The binder covers a patch where two helices and the neighboring strands and loops of the target, a grass (Poaceae) AB hydrolase-1 domain-containing protein, present hydrophobic side chains among charged ones. Nothing here is measured: structures and outcomes alike come from computational prediction.

Target: MHMAAPAVSGEAASSCKGNKHIVLVHGACHGGWSWFKVATRLRAAGHRVSTPDLAASGVDPRPLREVPTFRDYTRPLLDLLESLPPAGEKVVLVGHSLGGISVALAAELFPEKIAAAVFLSAFMPDHKSPPSHVLEKFVEGRTLDWKDTEMKPQDPEGKLPISMLFGPVVTRSNFYQLCSPEDFTLGRSLMRVGSMFVEDLKLQRPYSEARYGCVRKVFIVCKDDLAIVEGFQRWMIRNNPVDEVKEIDGADHMAMLSTPTQLTQCLSDIAETYA

Starting 70-residue minibinder: MRNADLDEEAFDALLDRYLRDGDRDDAYEIYRLMRENGFSKSHIAFYLFVLGGRRDIFARVDEVDAEYLR

Predicted structure:
């Protein structure tokens, strides 16, 4: 099937060009590098795409021990949003996995700059509980066996977060199980020690209904995710209803790697609808 | 965990108690049950830390595991 005929449809609404700003926020132990397929496709469609490295992630030079709080971890995203003109364009802000809590923090601090917060199989806090609550519920459910994940205290006094680094077994079996061998090799080469920042997140006040709660939200369900299983994704949606739910069949936890075309389409559609 | 004999109702009751007070003896019993069901030492330490605040388990995991093996 050739697509040349769409030009004759004559819908001069210029819907064939993207013109939105989309910010893609990685999850634990990952970096902006994880979005390379999706960022390339979205830019080819005309969108402005930002893929910040959070602190101690990707090519950020800071070691984890210099990042004591979740706000410090999220700082590169917060700086990006702060730098946007006050009366300027709003962004579509996409969080993957742990990056959902970074997106929620950003939405609490800069709700006026966000057209939609998008949760791609991501932890999505409510506005009634500390943001750690969604992580606690996830762990309590025991739906992910952490297997060969390394988890270590960084200091005896507990002022630094518990460090975490996914091992090759859990990465293959639970995160990347539908990714190509080349994508798995890339992920293993670029992962860095990170943290879920659970203790710091337990100390945070619930994000507010008036700010985070009022930001438009879309959840993208990854149907074949074996790290954050569909049942838990659905629980988070029931616990904190969103404006729209989209689904991707065939997506494992790393949908930006395993189903990049479908995810790109979802994000383009969201940008056109909300931004 | 084909050989596991985890009684989910009893485990949930134990977990509910641990969630309320972070009691050390409850933590050790949860540790024992999870080890018997094939979970790693690091996994269980993280589980107990996240849910009951027992950060000290990480520093003492080998001691706790030795008590399990006895």
């Amino acid at each position: 099937m050739h697509m040349a005929a769409p030009a004759v449809s004559g819908e001069a609404a210029s819907s064939c060009k993207g013109n939105k700003h989309i910010v893609l926020v990685h999850g634990a132990c990952h970096g902006g590098w994880s979005w390379f397929k999706v960022a390339t496709r979205l830019r080819a469609a005309g969108h402005r795409v930002s893929t910040p490295d959070l602190a101690a992630s990707g090519v950020d030079p800071r070691p984890l021990r210099e990042v004591p709080t979740f706000r410090d971890y999220t700082r590169p995203l917060l700086d990006l949003l702060e730098s946007l003109p006050p009366a300027g364009e709003k962004v579509v802000l996409v969080g993957h996995s742990l990056g959902g809590i970074s997106v929620a923090l950003a939405a609490e601090l800069f709700p006026e700059k966000i057209a939609a917060a998008v949760f791609l199989s991501a932890f999505m806090p409510d506005h009634k509980s500390p943001p750690s609550h969604v992580l606690e519920k996830f762990v309590e459910g025991r739906t992910l066996d952490w297997k060969d994940t390394e988890m270590k205290p960084q200091d005896p006094e507990g002022k630094l977060p518990i460090s975490m680094l996914f091992g090759p077994v859990v990465t293959r079996s639970n995160f990347y199980q539908l990714c190509s061998p080349e994508d798995f090799t890339l992920g293993r080469s670029l992962m860095r020690v990170g943290s879920m920042f659970v203790e710091d997140l337990k100390l945070q006040r619930p994000y507010s209904e008036a700010r985070y709660g009022c930001v438009r939200k879309v959840f993208i369900v990854c149907k074949d995710d074996l790290a954050i299983v569909e049942g838990f994704q659905r629980w988070m949606i029931r616990n904190n209803p969103v404006d729209e739910v989209k689904e991707i069949d065939g997506a494992d936890h790393m949908a930006m790697l395993s189903t990049p075309t479908q995810l790109t389409q979802c994000l383009s559609d969201i940008a056109e609808t909300y931004a | 965990m084909r050989n596991a004999d985890l009684d989910e109702e009893a485990f949930d009751a134990l977990l509910d108690r641990y969630l309320r007070d972070g009691d050390r003896d409850d933590a050790y019993e949860i540790y024992r049950l999870m080890r018997e069901n094939g979970f790693s030492k690091s996994h269980i330490a993280f589980y107990l830390f996240v849910l009951g605040g027992r950060r000290d388990i990480f520093a003492r995991v080998d001691e706790v595991d030795a008590e399990y093996l006895r």

Each step edits the working design, the best one so far. Edited positions belong to the binder, and other residues are the target's unless marked as the binder's.

Step 1 changes F to Y at position 58, in helix 4, where the ring rests against M151, P153 and I162. The predicted effect is negative. Tyrosine keeps those contacts, reaches K152 and hydrogen bonds to the backbone of M151 and K152, which may not repay the cost of taking its hydroxyl out of water.

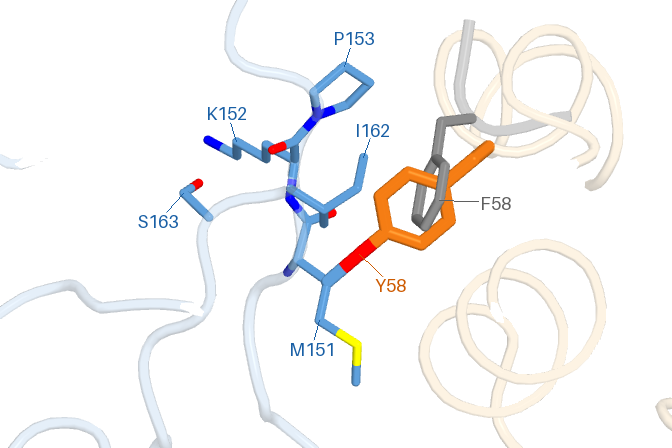
F to Y at position 58 beside M151, K152, P153 and I162, with the old side chain gray, the new one orange and target residues blue. Dashes in these pictures mark polar contacts in a single prediction; the text counts only contacts that most of the models share.

Step 2 changes L to F at position 15, a helix 1 residue that grazes E140 and R142. The modelled interaction gets weaker. Phenylalanine finds no lasting partner on the target, though losing such faint contacts hardly explains the result.

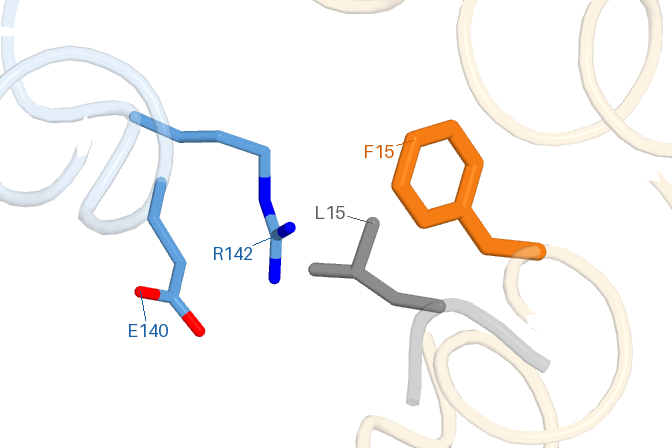
L to F at position 15, with E140 and R142.

Step 3 changes F to S at position 39, a loop residue lying against D145. This is predicted to be beneficial and enters the working design. Serine only brushes D145, and binder Y47 loses its hydrogen bond to R142. A small polar residue plausibly suits the carboxylate's surroundings better than a hydrophobic ring.

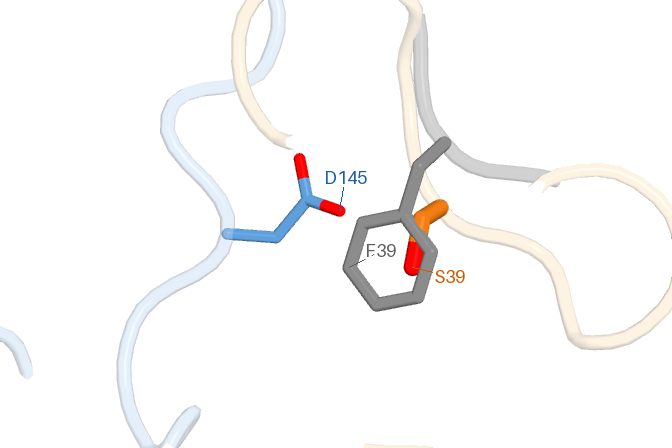
F to S at position 39, with D145.

Step 4 changes F to W at position 58, the ring against M151, P153 and I162. The edit is computed to be unfavorable. Tryptophan adds K152 to those neighbors, but binder F49 loses touch with V198, so the larger ring may disturb the fit nearby.

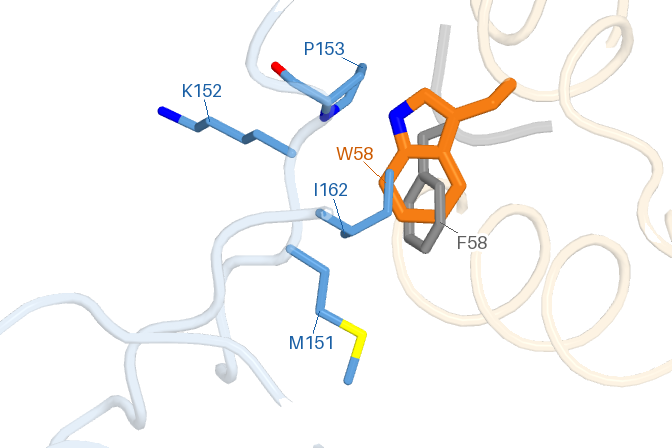
F to W at position 58, with M151, K152, P153 and I162.

Step 5 changes F to I at position 49, in helix 3, where the ring spans I162, V198 and E199. The predicted effect is strongly negative. Isoleucine retains only I162, and binder S40 loses a backbone hydrogen bond to D145. The shorter, branched side chain apparently cannot bridge this surface.

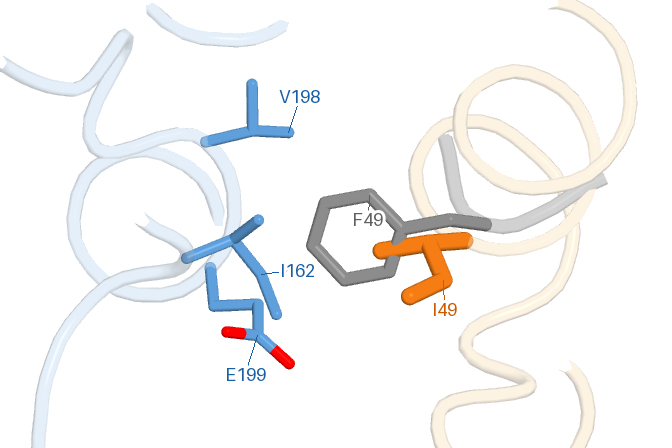
F to I at position 49, with I162, V198 and E199.

Step 6 changes S to T at position 42, in helix 3, where the hydroxyl hydrogen bonds to the T149 backbone. The modelled interaction gets stronger, and the edit is kept. Threonine preserves the bond and nestles against T149 and M151, probably through its extra methyl group. The gain comes despite binder R55 losing its D155 salt bridge and its packing against E199.

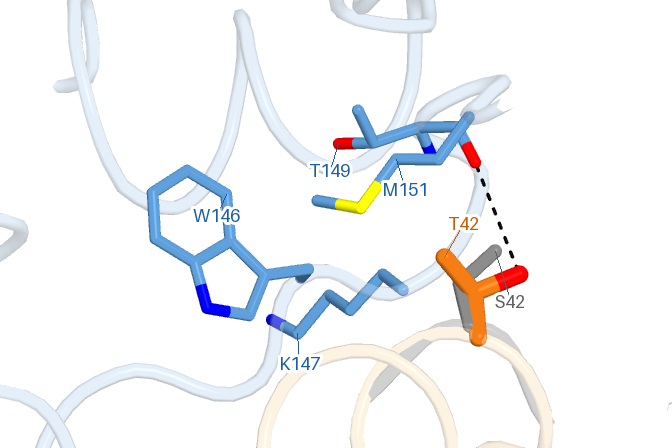
S to T at position 42, with W146, K147, T149 and M151.

Step 7 changes L to Y at position 51, a helix 3 residue touching E136, V139 and E140. It is predicted to be deleterious. Tyrosine stays against V139 and E140 and hydrogen bonds to the backbone of E136 and E140, while binder R55 regains D155. These contacts do not explain the decline.

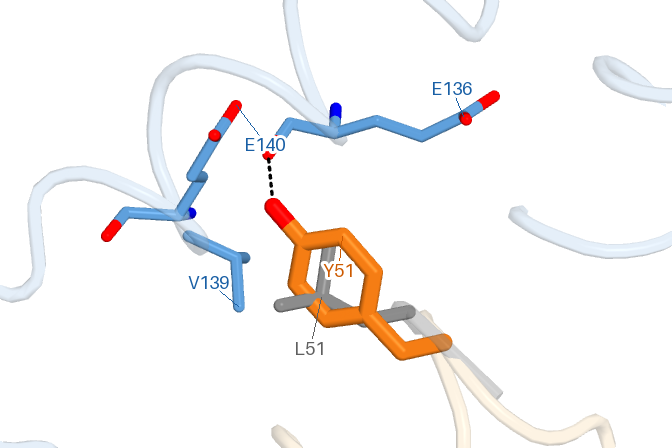
L to Y at position 51, with E136, V139 and E140.

Step 8 changes H to R at position 43, in helix 3, where histidine hydrogen bonds to the L144 backbone and leans on D145 and W146. This is predicted to be highly damaging. The binder can no longer be placed reliably. Despite the nearby acid, the site may need a compact ring that can hydrogen bond.

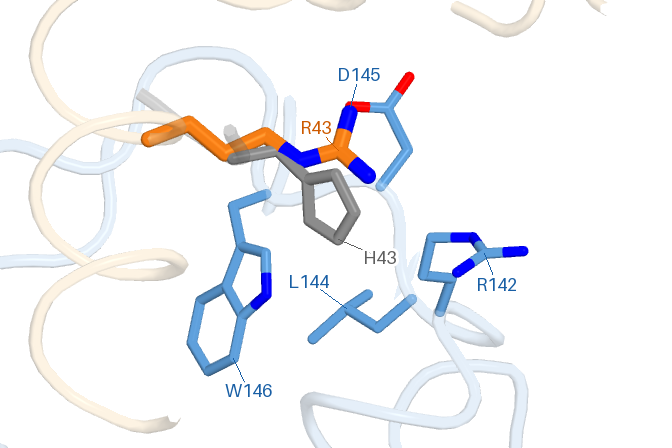
H to R at position 43, with R142, L144, D145 and W146.

Step 9 combines T to E at position 42, F to Y at 49, L to E at 51 and F to L at 58. The old residues touch the T149 to I162 stretch and both target helices. The modelled interaction gets much weaker. Position 42 shifts to K147 and D148 without its hydrogen bond, 49 loses V198, 58 loses P153, and binder E51 sits near the like-charged E140. Repulsion and poorer packing may both contribute, but no edit can be singled out.

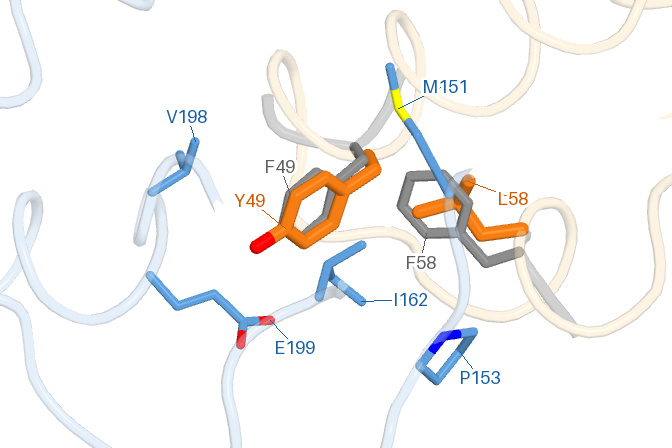
F to Y at position 49 and F to L at 58, with M151, P153, I162, V198 and E199.

Step 10 combines F to I at position 11, S to G at 39, F to I at 46 and R to S at 55. Binder F11 lies against R142, S39 skims D145, F46 covers V139, W146, M151 and V198, and R55 engages G158, L160, I162 and E199. The set is computed to be very unfavorable. Position 11 nearly leaves R142, 46 loses both valines, and 55 keeps only I162. The smaller side chains probably leave gaps, though their separate effects are unknown.

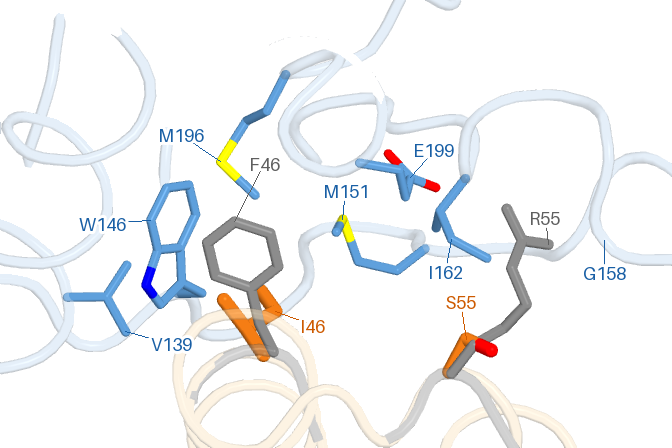
F to I at position 46 and R to S at 55, with V139, W146, M151, I162 and E199.

Step 11 changes S to Y at position 40, a loop residue hydrogen bonded to D145 and the K147 backbone. The predicted effect is sharply negative. No trustworthy binding arrangement emerges, perhaps because a bulky ring cannot fit where serine makes close polar contacts.

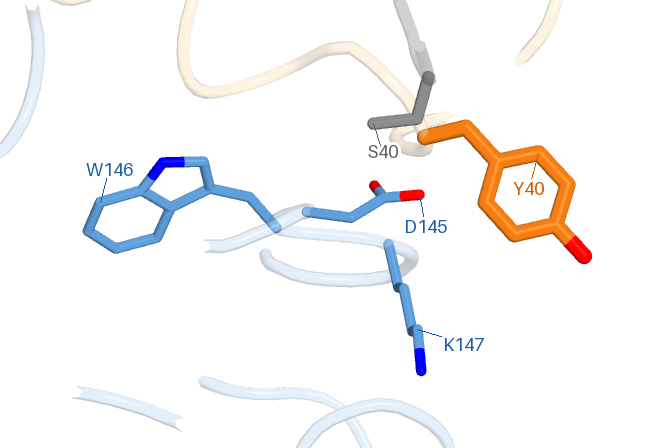
S to Y at position 40, with D145, W146 and K147.

Step 12 changes F to K at position 58, again beside M151, P153 and I162. It is predicted to be severely deleterious. The binder's placement becomes uncertain, and a flexible, charged side chain is likely a poor match for this nonpolar patch.

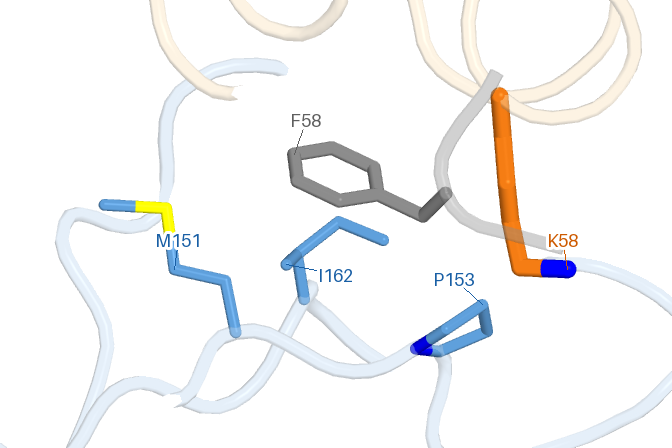
F to K at position 58, laid onto the earlier design's pose, with M151, P153 and I162.

Step 13 combines E to D at position 8, H to F at 43, Y to F at 47 and L to Y at 51. Binder E8 forms a salt bridge with R142, H43 meets L144 through W146, Y47 touches V139 and R142, and L51 touches E136, V139 and E140. The modelled interaction gets far weaker. The salt bridge disappears, as do the hydrogen bonds from positions 40 and 43, while 47 keeps its neighbors and 51 holds only E140. The lost polar links may matter, but the tyrosine at 51 is already predicted to be unfavorable alone.

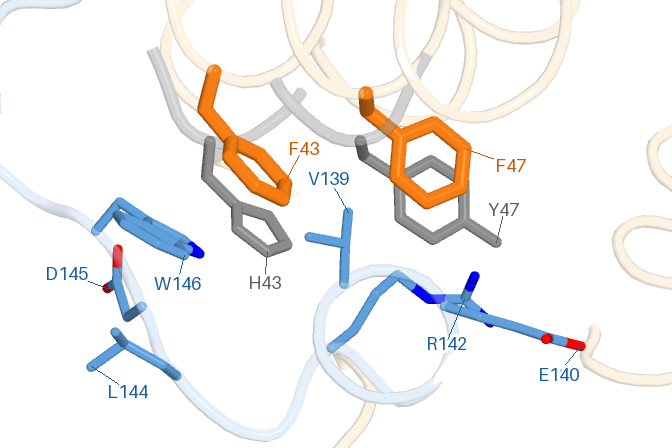
H to F at position 43 and Y to F at 47, with V139, R142, L144, D145 and W146.

Step 14 combines F to L at position 11, T to Q at 42, F to H at 58 and A to G at 59. The first three old residues contact R142, T149 with M151, and the M151, P153 and I162 patch, respectively; the alanine has no regular partner. Together they are predicted to be very damaging. The modelled complex is too uncertain to read, so the cause stays unresolved.

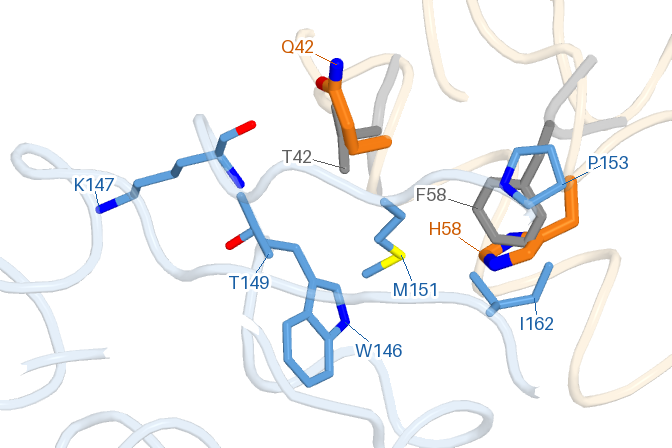
T to Q at position 42 and F to H at 58, with T149, M151, P153 and I162.

Step 15 combines D to R at position 12, D to E at 21, E to D at 36 and R to A at 70, all lacking sustained target contact. The set is predicted to be advantageous and is carried forward. The new residues also stay clear of the target, but binder R55 recovers its D155 salt bridge and its packing against E199. The benefit is presumably indirect and cannot be assigned to one edit.

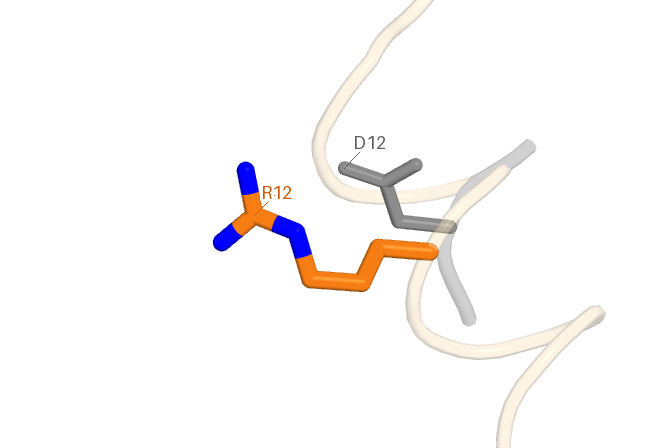
D to R at position 12, with no target residue close enough to draw.

Step 16 changes A to R at position 13, a helix 1 residue with no persistent target contact. The edit is predicted to be neutral and is not kept. Arginine likewise leaves the target alone.

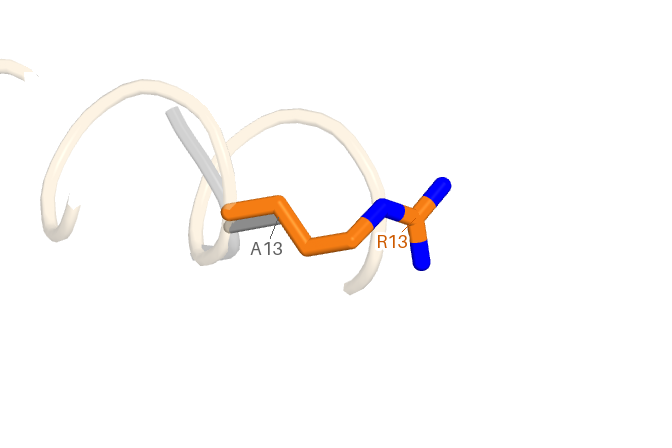
A to R at position 13, with no target residue near enough to show.

The best design carries the edits from steps 3, 6 and 15. It is predicted to be far better than the start, with a confidently modelled interface.

Final design: MRNADLDEEAFRALLDRYLREGDRDDAYEIYRLMRDNGSSKTHIAFYLFVLGGRRDIFARVDEVDAEYLA

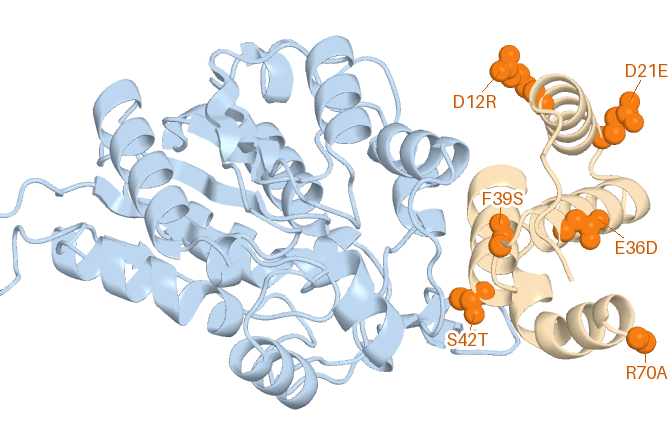
The final complex, with the target pale blue, the binder pale orange and side chains that differ from the start as orange spheres.

The predictions favor an interface built around helix 3, with phenylalanine at 49 across I162, V198 and E199, phenylalanine at 58 against M151, P153 and I162, and leucine at 51 beside V139. Along the L144 to T149 stretch they favor compact polar residues: serine at 39 and 40, threonine at 42 and histidine at 43. Binder F46 and V50 add hydrophobic cover, E8, F11 and Y47 surround R142, and R55 pairs with D155 and E199, though none is tested alone. The predictions argue against bulk at 40, arginine at 43, isoleucine at 49, and larger or more polar residues at 51 and 58, even when those add hydrogen bonds.